Residue choices at a modelled nanobody interface on an orphan protein from Pseudoalteromonas tunicata

The surface covered by the binder is mostly helical. One helix offers a largely greasy face, with methionine, valine and cysteine side chains set among small threonines and an alanine. A second helix adds a phenylalanine, a glutamate and a histidine. Beside them, a short strand runs into a loop whose asparagine presents polar groups. A binder here has to fill a hydrophobic patch and also satisfy a polar edge.

The target is an orphan protein from the marine bacterium Pseudoalteromonas tunicata, and the stretch used may be only one domain of it. The binder is a nanobody, numbered sequentially along the chain shown. Structures and verdicts on binding alike were computed, the verdicts from a predicted interface score; nothing was measured.

Target sequence: MKMKKLTIAVITSIATMATLSVNAASFEATNNSLETNLCMVAATGDTSQFYRTLRQQQREIRDVAKSVHCNGVSIAKFAKEHGATQIAKKLARFQ
Starting nanobody: QVQLQESGGGLEQAGDSLRLSCAASGLTSDTIALGWFRQAPGKEREFVAYILTLGGGTYYTNSVKGRFTISRDNAKNTVYLQMNSLKPEDTAVYYCARSRSVSNLYSSGSYDYWGQGTQVTVSS

Predicted structure:
């Protein structure tokens, strides 16, 4: 008669730091980079560069004005806070 | 490797001026802002000012507007904080920091590299 004896080994746990999913972090960083670039260019006050950036990202100014936030405020307000008055006015028209 | 080293702290009298420097090395092209924070004894680290790396736009906490100026010398990779009309309440350790995010630039949590700090003491 064989009795199966389960030997419970007490393993001292070495705390291993769980790595976050690279795919999830990568996706969030990519989205943040595109909107961050819109924020940065809006704050420069360079209207030509701003519209070029919109075209490069295939974004419409109406959508960007409604959905993009910079430093916790709308992109229009962020532009205004940094002296980019013309870009701020164009964005504010679509609020 | 990003490294930030502050200098220029010291003992000043109220009404005096002082300029802090932050020598930055190893900044990557995704750097969004360089900022100054300060921490007074027994208080949390608080935002002072930031400068955007593209176009040089600046922003200040209300208590330093008109007195402090943040600037950057791109050729030297150095950020400055010119502090005029110093007050005793400006006494703190001043930290330079780098952010790669335009989200919540007023929060220390948005900055991923920090200098060791420089002490500024303002006596009345």
């Amino acid at each position: 008669m064989k009795m199966k004896k389960l030997t419970i080994a007490v393993i001292t746990s070495i705390a291993t730091m769980a790595t976050l999913s690279v795919n999830a972090a990568s996706f969030e960083a990519t989205n943040n980079s595109l909107e961050t670039n819109l924020c940065m260019v809006a704050a420069t006050g360079d209207t030509s560069q701003f519209y070029r950036t919109l075209r490069q990202q295939q974004r419409e100014i109406r959508d960007v004005a409604k959905s993009v936030h910079c430093n916790g405020v709308s992109i229009a307000k962020f532009a205004k806070e940094h002296g980019a008055t013309q870009i701020a006015k164009k964005l504010a028209r679509f609020q | 490797q990003v490294q930030l080293q502050e200098s220029g702290g010291g003992l000043e009298q109220a009404g005096d001026s002082l300029r802090l420097s932050c020598a930055a090395s190893g900044l990557t092209s995704d750097t969004i802002a360089l900022g100054w924070f300060r921490q007074a004894p027994g208080k949390e680290r608080e935002f002072v000012a930031y400068i955007l790396t593209l176009g040089g736009g600046t922003y200040y906490t209300n208590s330093v507007k008109g007195r402090f100026t943040i600037s950057r010398d791109n050729a030297k990779n150095t950020v400055y904080l010119q502090m005029n009309s110093l007050k005793p309440e400006d006494t703190a350790v001043y930290y330079c920091a780098r952010s790669r995010s335009v989200s919540n630039l007023y929060s220390s949590g948005s900055y991923d590299y920090w200098g060791q700090g420089t002490q500024v003491t303002v006596s009345s």

In the starting model, three binder loops shared the work. Ile32 in CDR1 packed against the target's Thr36 and Met40. In CDR2, Leu52 sat on Met40, Phe78 and His82, Leu54 on Met40, Val41 and Thr44, and Tyr59 on Glu81, while Tyr50 packed on His82 and hydrogen-bonded to both His82 and Asn71. In CDR3, Val102 was buried against Thr36, Cys39 and Phe78, and its backbone bonded to that of Asn71. Binder residues 104 to 106 gathered around the same asparagine. In each round, mutations were made to the best design so far, called the current lead.

Round 1 combined L54K + N104G. Leu54 packed on the target's Met40, Val41 and Thr44, while Asn104 made a hydrogen bond to Asn71 through its backbone. Predicted affinity fell sharply, and the starting design remained the current lead. The variant's placement on the target could not be modelled with confidence, so its new contacts are unknown. A charged lysine suits a greasy patch poorly, which may explain the loss, but this round could not separate the two mutations.

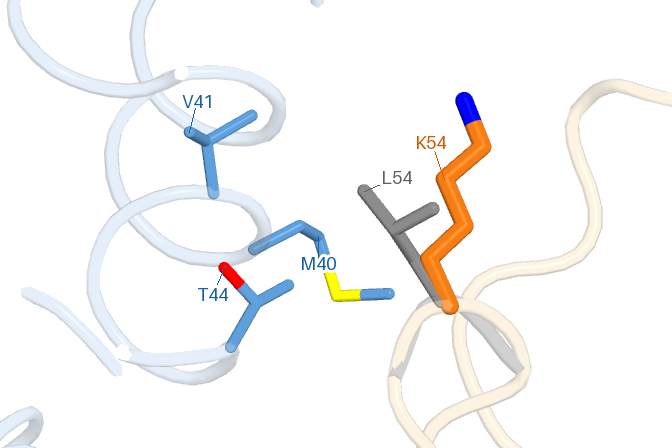
L54K, with the old side chain in gray, the new one in orange and the target's Met40, Val41 and Thr44 in blue, the variant laid onto the earlier design's pose. Here and below, any dashes link polar atoms that lie close in one sampled model; a bond that most other predictions lack is treated as absent in the text.

Round 2 made T53Q + Y106S. Thr53, in CDR2, made only slight contact with the target's Met40. Tyr106, in CDR3, packed on Asn71 and hydrogen-bonded to it. The pair was predicted to weaken binding, and neither change was kept. No reliable pose came with the prediction. Serine is much smaller than tyrosine and has no ring to pack with, a likely handicap at 106, though the glutamine may have contributed.

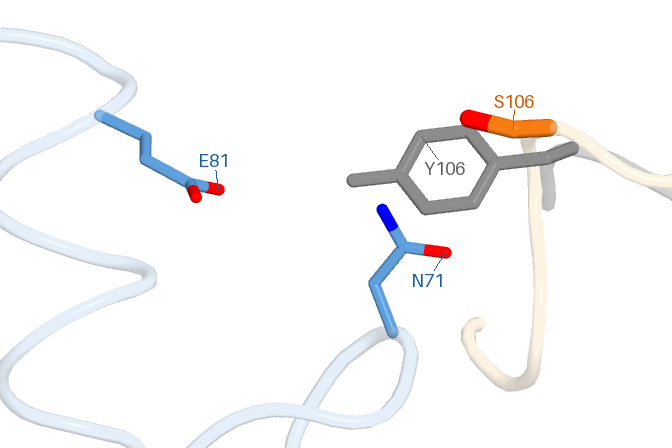
Y106S beside the target's Asn71 and Glu81.

Round 3 introduced T58V + S103N. Both original residues lay at the margins of the contact: Thr58 in CDR2 grazed the target's His82, and Ser103 in CDR3 grazed Asn71. Computed binding went up, and the design carrying both mutations became the current lead. Asn103 now formed a hydrogen bond from its side chain to the backbone of Asn71, while Val58 made light contact with Glu81 and His82. The longer, polar asparagine side chain plausibly helped, but the two mutations were never tested apart.

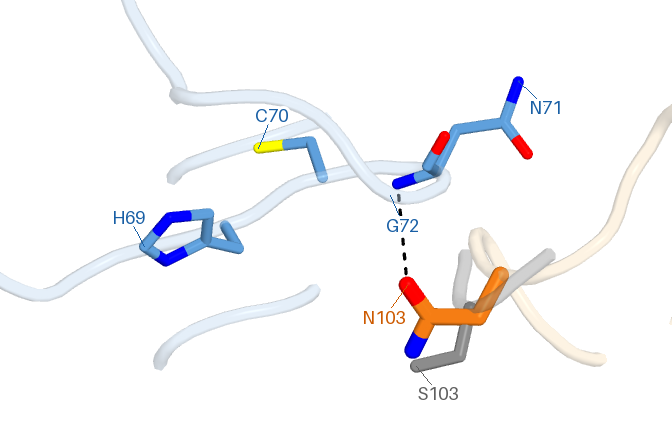
S103N beside the target's His69, Cys70, Asn71 and Gly72.

Round 4 tested L54K by itself on the new lead, where Leu54 still packed on the target's Met40, Val41 and Thr44. The result was a large predicted loss, and leucine was retained. The modelled interface was too uncertain to read contacts from. With no partner mutation involved, the lysine alone was enough to do the damage here, consistent with the poor fit of a positive charge among mainly hydrophobic side chains. What N104G had contributed in round 1 stayed open.

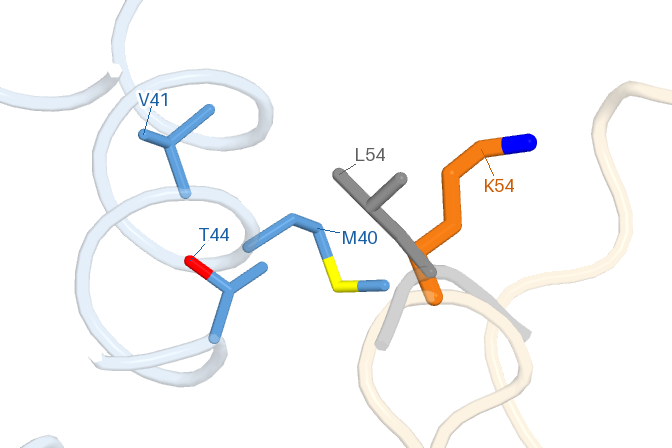
L54K beside the target's Met40, Val41 and Thr44.

Round 5 turned to the centre of CDR3 with V102T. Val102 packed on the target's Thr36, Cys39 and Phe78, and its backbone was hydrogen-bonded to the backbone of Asn71. The change was predicted to weaken binding severely, so valine stayed in the lead. The whole pose shifted: Thr102 kept the backbone bond but packed on Met40 instead of its former neighbours, and Asn103 lost its side-chain bond to Asn71. Threonine is close to valine in size but more polar, so the likely cost was putting a hydroxyl group where a purely greasy side chain had been.

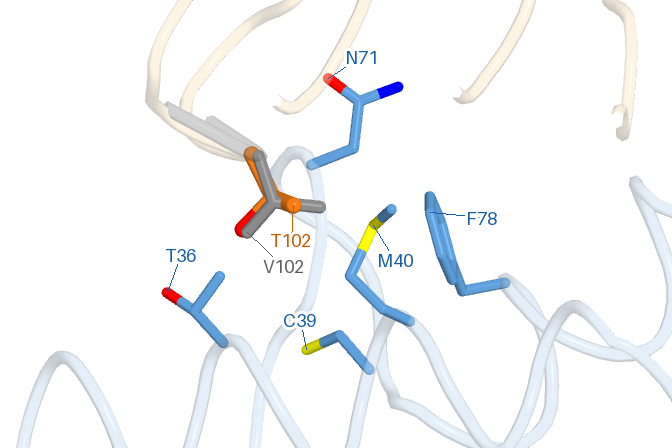
V102T beside the target's Thr36, Cys39, Met40, Asn71 and Phe78.

Round 6 tried V102I at the same position, where the lead's valine still held Thr36, Cys39 and Phe78 of the target. Predicted affinity fell, though less drastically than with threonine, and the lead did not change. Ile102 preserved every contact listed for the valine, including the backbone bond to Asn71. The losses appeared next door in CDR2: Tyr50 no longer packed on His82, nor Leu52 on Met40 and His82. Isoleucine is larger than valine by one methylene group, and that extra bulk may have disturbed its surroundings.

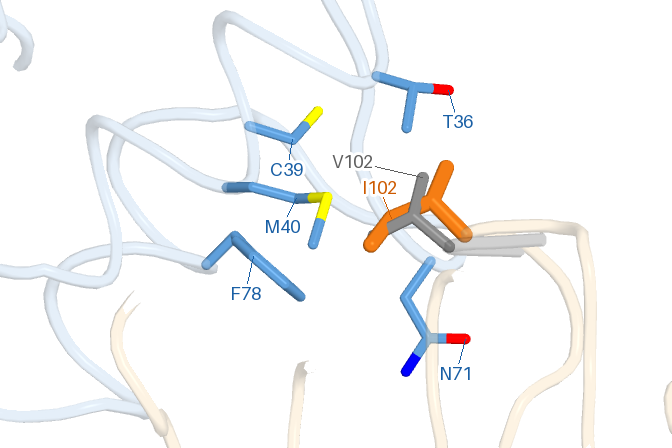
V102I beside the target's Thr36, Cys39, Met40, Asn71 and Phe78.

Round 7 made Y50F, which removes a single hydroxyl group. In the current lead, Tyr50 packed on the target's His82 and hydrogen-bonded to it; the additional bond to Asn71 seen in the starting model was no longer present. Computed binding went down by a wide margin, and tyrosine was kept. No dependable pose was obtained. Phenylalanine retains the aromatic ring but cannot make the tyrosine's side-chain hydrogen bond, so the missing hydroxyl is the probable reason.

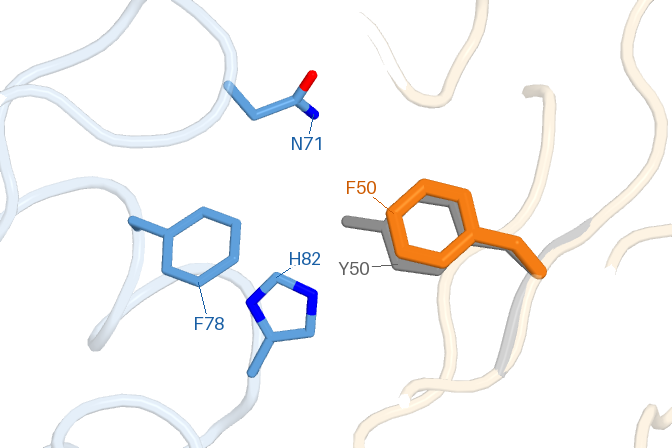
Y50F beside the target's Asn71, Phe78 and His82, the variant laid onto the earlier design's pose.

Round 8 paired L52Y + V58G, both in CDR2. Leu52 packed on the target's Met40, Phe78 and His82, whereas Val58, carried in the lead since round 3, only brushed Glu81 and His82. The outcome was a steep predicted loss, and both mutations were dropped. The model did not settle on a credible interface. Tyrosine is bulkier and more polar than leucine and may have fitted badly at 52, but the accompanying glycine prevents a firm assignment.

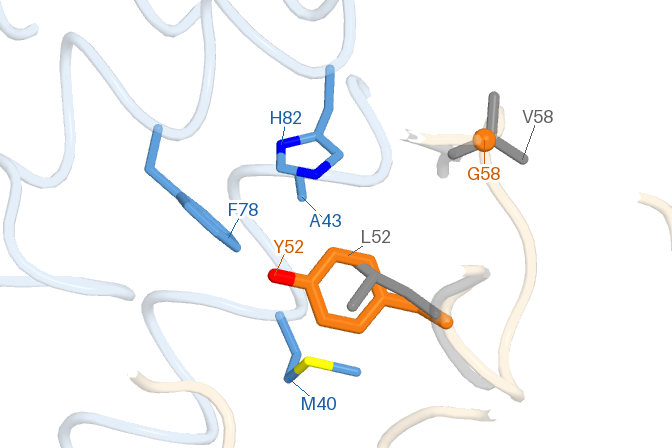
L52Y and V58G beside the target's Met40, Ala43, Phe78 and His82, the variant laid onto the earlier design's pose.

Round 9 joined G55A + V102F. Gly55, in CDR2, lightly touched the target's Thr44; Val102 was packed against Thr36, Cys39 and Phe78 and bonded through its backbone to Asn71. The pair was predicted to weaken binding greatly, leaving the lead as it was. Its contacts could not be modelled with confidence. Phenylalanine is far larger than valine, and overcrowding at 102 is a reasonable guess, but the effect of G55A was not isolated.

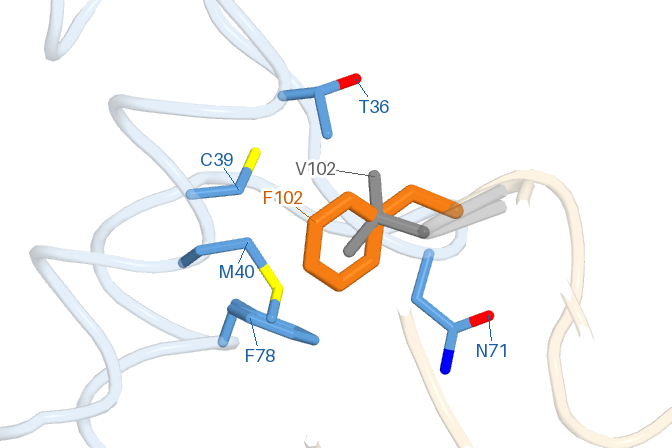
V102F beside the target's Thr36, Cys39, Met40, Asn71 and Phe78, the variant laid onto the earlier design's pose.

Round 10 returned to position 50 with Y50H. The tyrosine being replaced both packed on the target's His82 and hydrogen-bonded to it. Predicted affinity dropped heavily, and the mutation was not carried forward. Here too the binding pose was unclear. Histidine is aromatic and can form hydrogen bonds, but it is smaller than tyrosine and lacks the phenol group, so it may not have been able to replace both interactions at once.

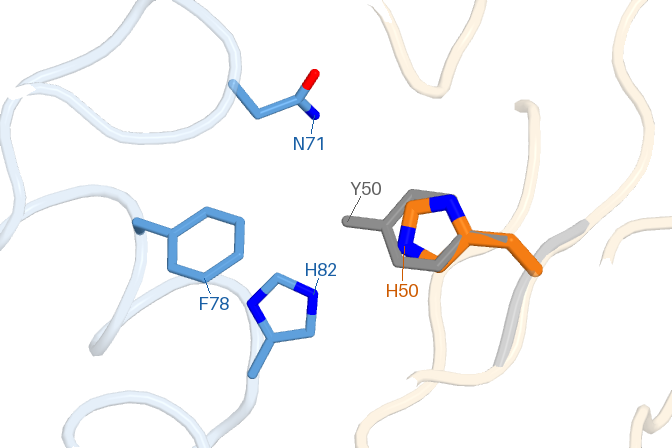
Y50H beside the target's Asn71, Phe78 and His82, the variant laid onto the earlier design's pose.

Round 11 shortened two side chains with L54V + Y106V. Leu54 packed on the target's Met40, Val41 and Thr44, and Tyr106 packed on and hydrogen-bonded to Asn71. There was a large predicted loss, and the current lead kept both original residues. No trustworthy new contacts emerged. Valine is smaller than either residue and cannot supply the tyrosine's side-chain hydrogen bond, which offers a likely reason without showing which position mattered more.

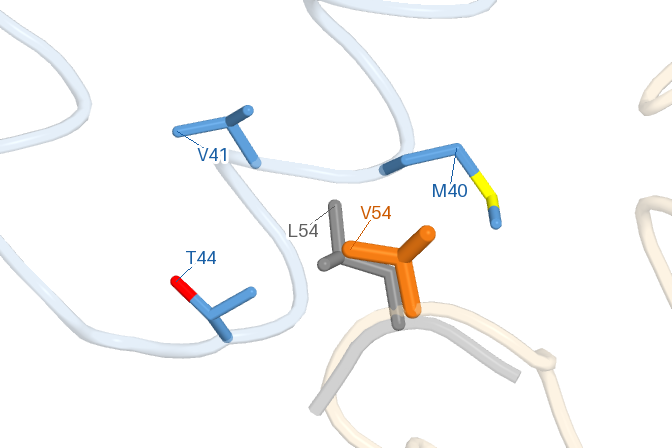
L54V beside the target's Met40, Val41 and Thr44.

Round 12 made one conservative change in CDR1, I32V. Ile32 packed on the target's Thr36 and Met40. Computed binding was essentially unchanged, so the mutation was not adopted. Val32 still packed on Met40 but no longer on Thr36. The smaller side chain probably reached less of the surface, and the prediction suggests that the contact with Thr36 counted for little.

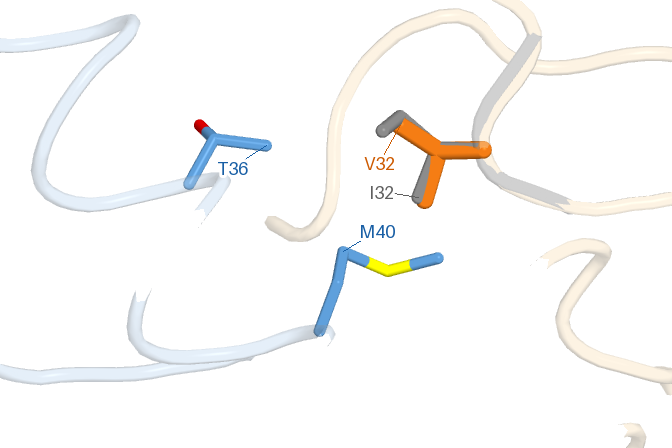
I32V beside the target's Thr36 and Met40, the old binder laid onto the new pose.

Round 13 replaced two CDR2 tyrosines with Y50Q + Y59Q. Tyr50 packed on and hydrogen-bonded to the target's His82, and Tyr59 packed on Glu81. Binding was predicted to be much weaker, and both tyrosines remained in the lead. The variant gave no clear pose. Glutamine is polar but has no aromatic ring, so packing was probably lost. Given rounds 7 and 10, the change at 50 may well have been enough, leaving the importance of Tyr59 undetermined.

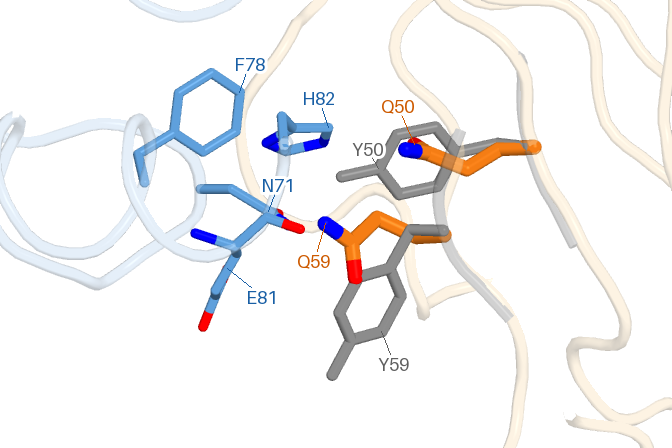
Y50Q and Y59Q beside the target's Asn71, Phe78, Glu81 and His82, the variant laid onto the earlier design's pose.

Round 14 brought together L52S + Y106F. Leu52 covered the target's Met40, Phe78 and His82, while Tyr106 packed on Asn71 and hydrogen-bonded to it. Computed binding went down markedly, and neither mutation entered the lead. The model offered no confident set of replacement contacts. Serine is small and polar, a plausible mismatch for the greasy site at 52; phenylalanine also lacks the hydroxyl of Tyr106, and the two effects cannot be separated.

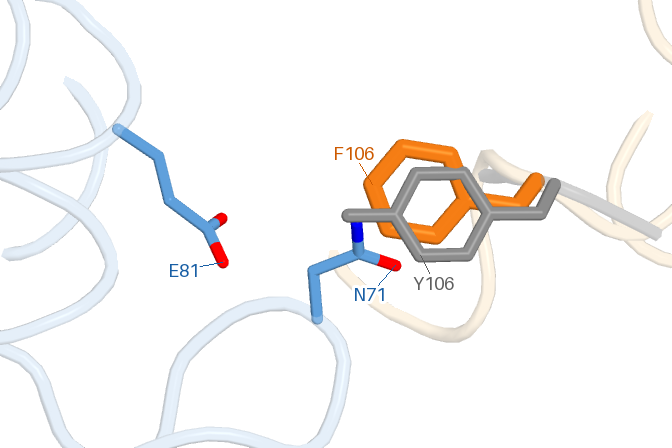
Y106F beside the target's Asn71 and Glu81, the variant laid onto the earlier design's pose.

Round 15 tested N104G apart from L54K. Asn104, in CDR3, contacted the target's Asn71 through a hydrogen bond from its backbone, not its side chain. The mutation was predicted to strengthen binding, and Gly104 joined Val58 and Asn103 in the current lead. The backbone bond to Asn71 remained, so the listed contacts do not explain the gain. Glycine's small size and flexibility may have let the loop settle more easily.

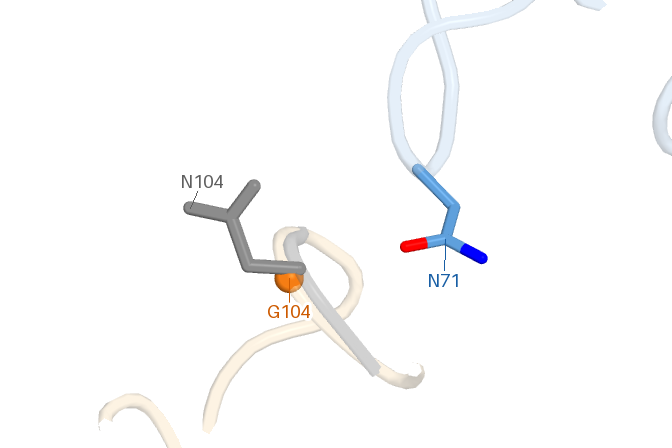
N104G beside the target's Asn71.

Round 16 combined Y50F + L105Y. Tyr50 packed on and hydrogen-bonded to the target's His82; Leu105, in CDR3, packed on Asn71 and also bonded to it through its backbone. The outcome was a pronounced predicted loss, and the lead stood. Its pose was too uncertain to interpret. Y50F had been sufficient for a large loss in round 7, probably through the missing hydroxyl, so this round says little about tyrosine at 105.

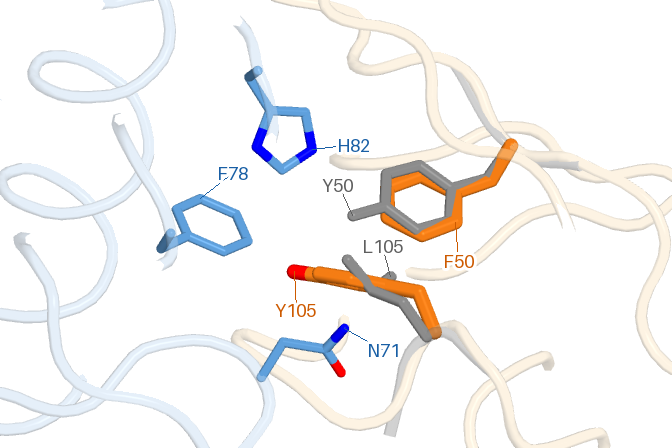
Y50F and L105Y beside the target's Asn71, Phe78 and His82, the variant laid onto the earlier design's pose.

Round 17 changed the newly installed glycine with G104P. Gly104 held the target's Asn71 by a backbone hydrogen bond. Predicted affinity fell steeply, and glycine was retained. The interface could no longer be modelled reliably. Proline makes the backbone more rigid, whereas glycine leaves it free, so the loop may have been unable to keep the shape that this contact needs.

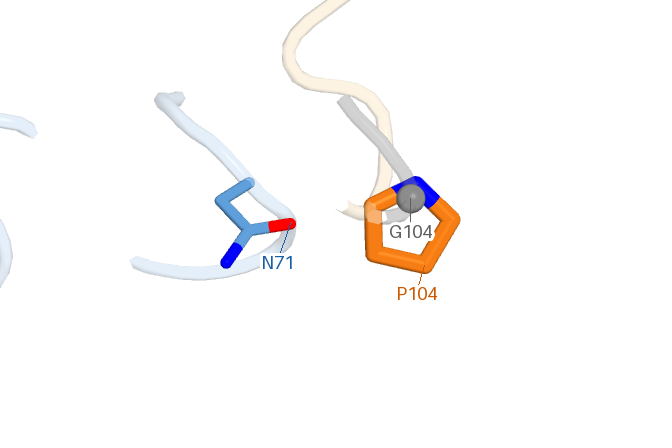
G104P beside the target's Asn71, the variant laid onto the earlier design's pose.

Round 18 paired I32V + L105A. Ile32 packed on the target's Thr36 and Met40, and Leu105 combined packing on Asn71 with a backbone bond to it. The pair was predicted to weaken binding strongly, and neither mutation was accepted. No confident contacts were available. Because I32V had made almost no difference in round 12, suspicion falls on L105A, whose small side chain offers less to pack with. That earlier test preceded Gly104, however, so the inference is not proof.

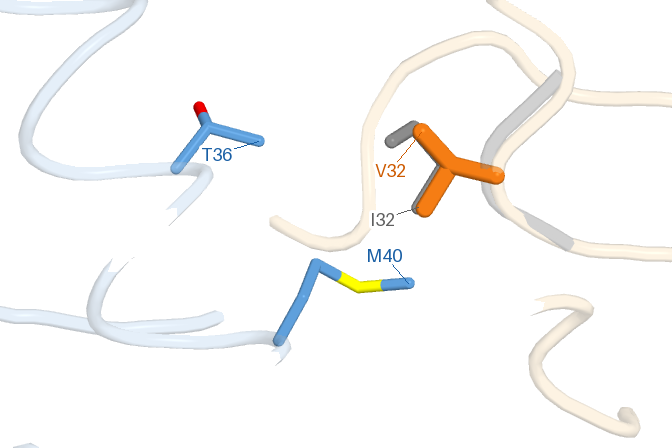
I32V beside the target's Thr36 and Met40, the variant laid onto the earlier design's pose.

The overall best was therefore the lead established in round 15, which differs from the starting nanobody by T58V + S103N + N104G. Its binding is predicted to be far stronger than that of the start, with a confidently modelled interface.

Final nanobody: QVQLQESGGGLEQAGDSLRLSCAASGLTSDTIALGWFRQAPGKEREFVAYILTLGGGVYYTNSVKGRFTISRDNAKNTVYLQMNSLKPEDTAVYYCARSRSVNGLYSSGSYDYWGQGTQVTVSS

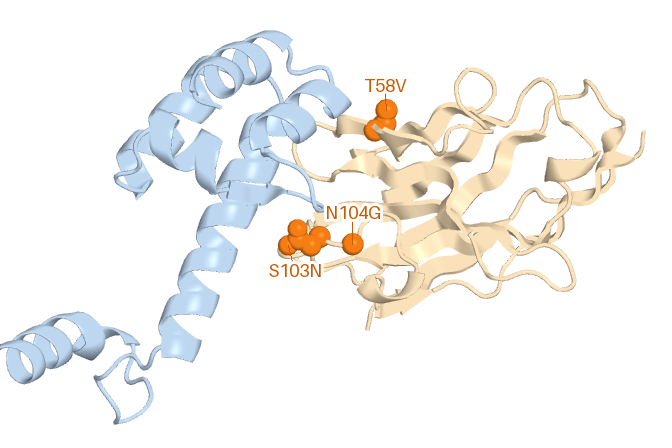
The whole final complex, with the target in pale blue, the binder in pale orange and the side chains that differ from the start as orange spheres.

Taken together, the predictions favor a binder that places compact hydrophobic side chains on the target's helices and gathers polar contacts around Asn71. Binder position 54 is best served by leucine against Met40, Val41 and Thr44; lysine there is clearly disfavored, while valine was seen only alongside another change. Leucine at 52 covers Met40, Phe78 and His82, and both designs that replaced it fared badly, though each carried a second mutation. Position 102 favors valine: threonine was much worse and isoleucine moderately worse, while phenylalanine was tried only in a pair. Position 32 is more forgiving, with isoleucine and valine predicted to be nearly equivalent when compared alone.

Position 50 calls for tyrosine, which combines an aromatic ring with a hydroxyl group near His82; phenylalanine and histidine were each strongly disfavored on their own. Tyr59 packs on Glu81, but its value remains untested in isolation. Around Asn71, the predictions favor asparagine at 103, in combination with valine at 58, and glycine rather than asparagine or proline at 104. Leucine at 105 and tyrosine at 106 also appear worth keeping, although every change to them was made alongside another. The things to avoid are a positive charge in the greasy patch at 54, added polarity or bulk at 102, loss of the tyrosine at 50, and a rigid proline at 104.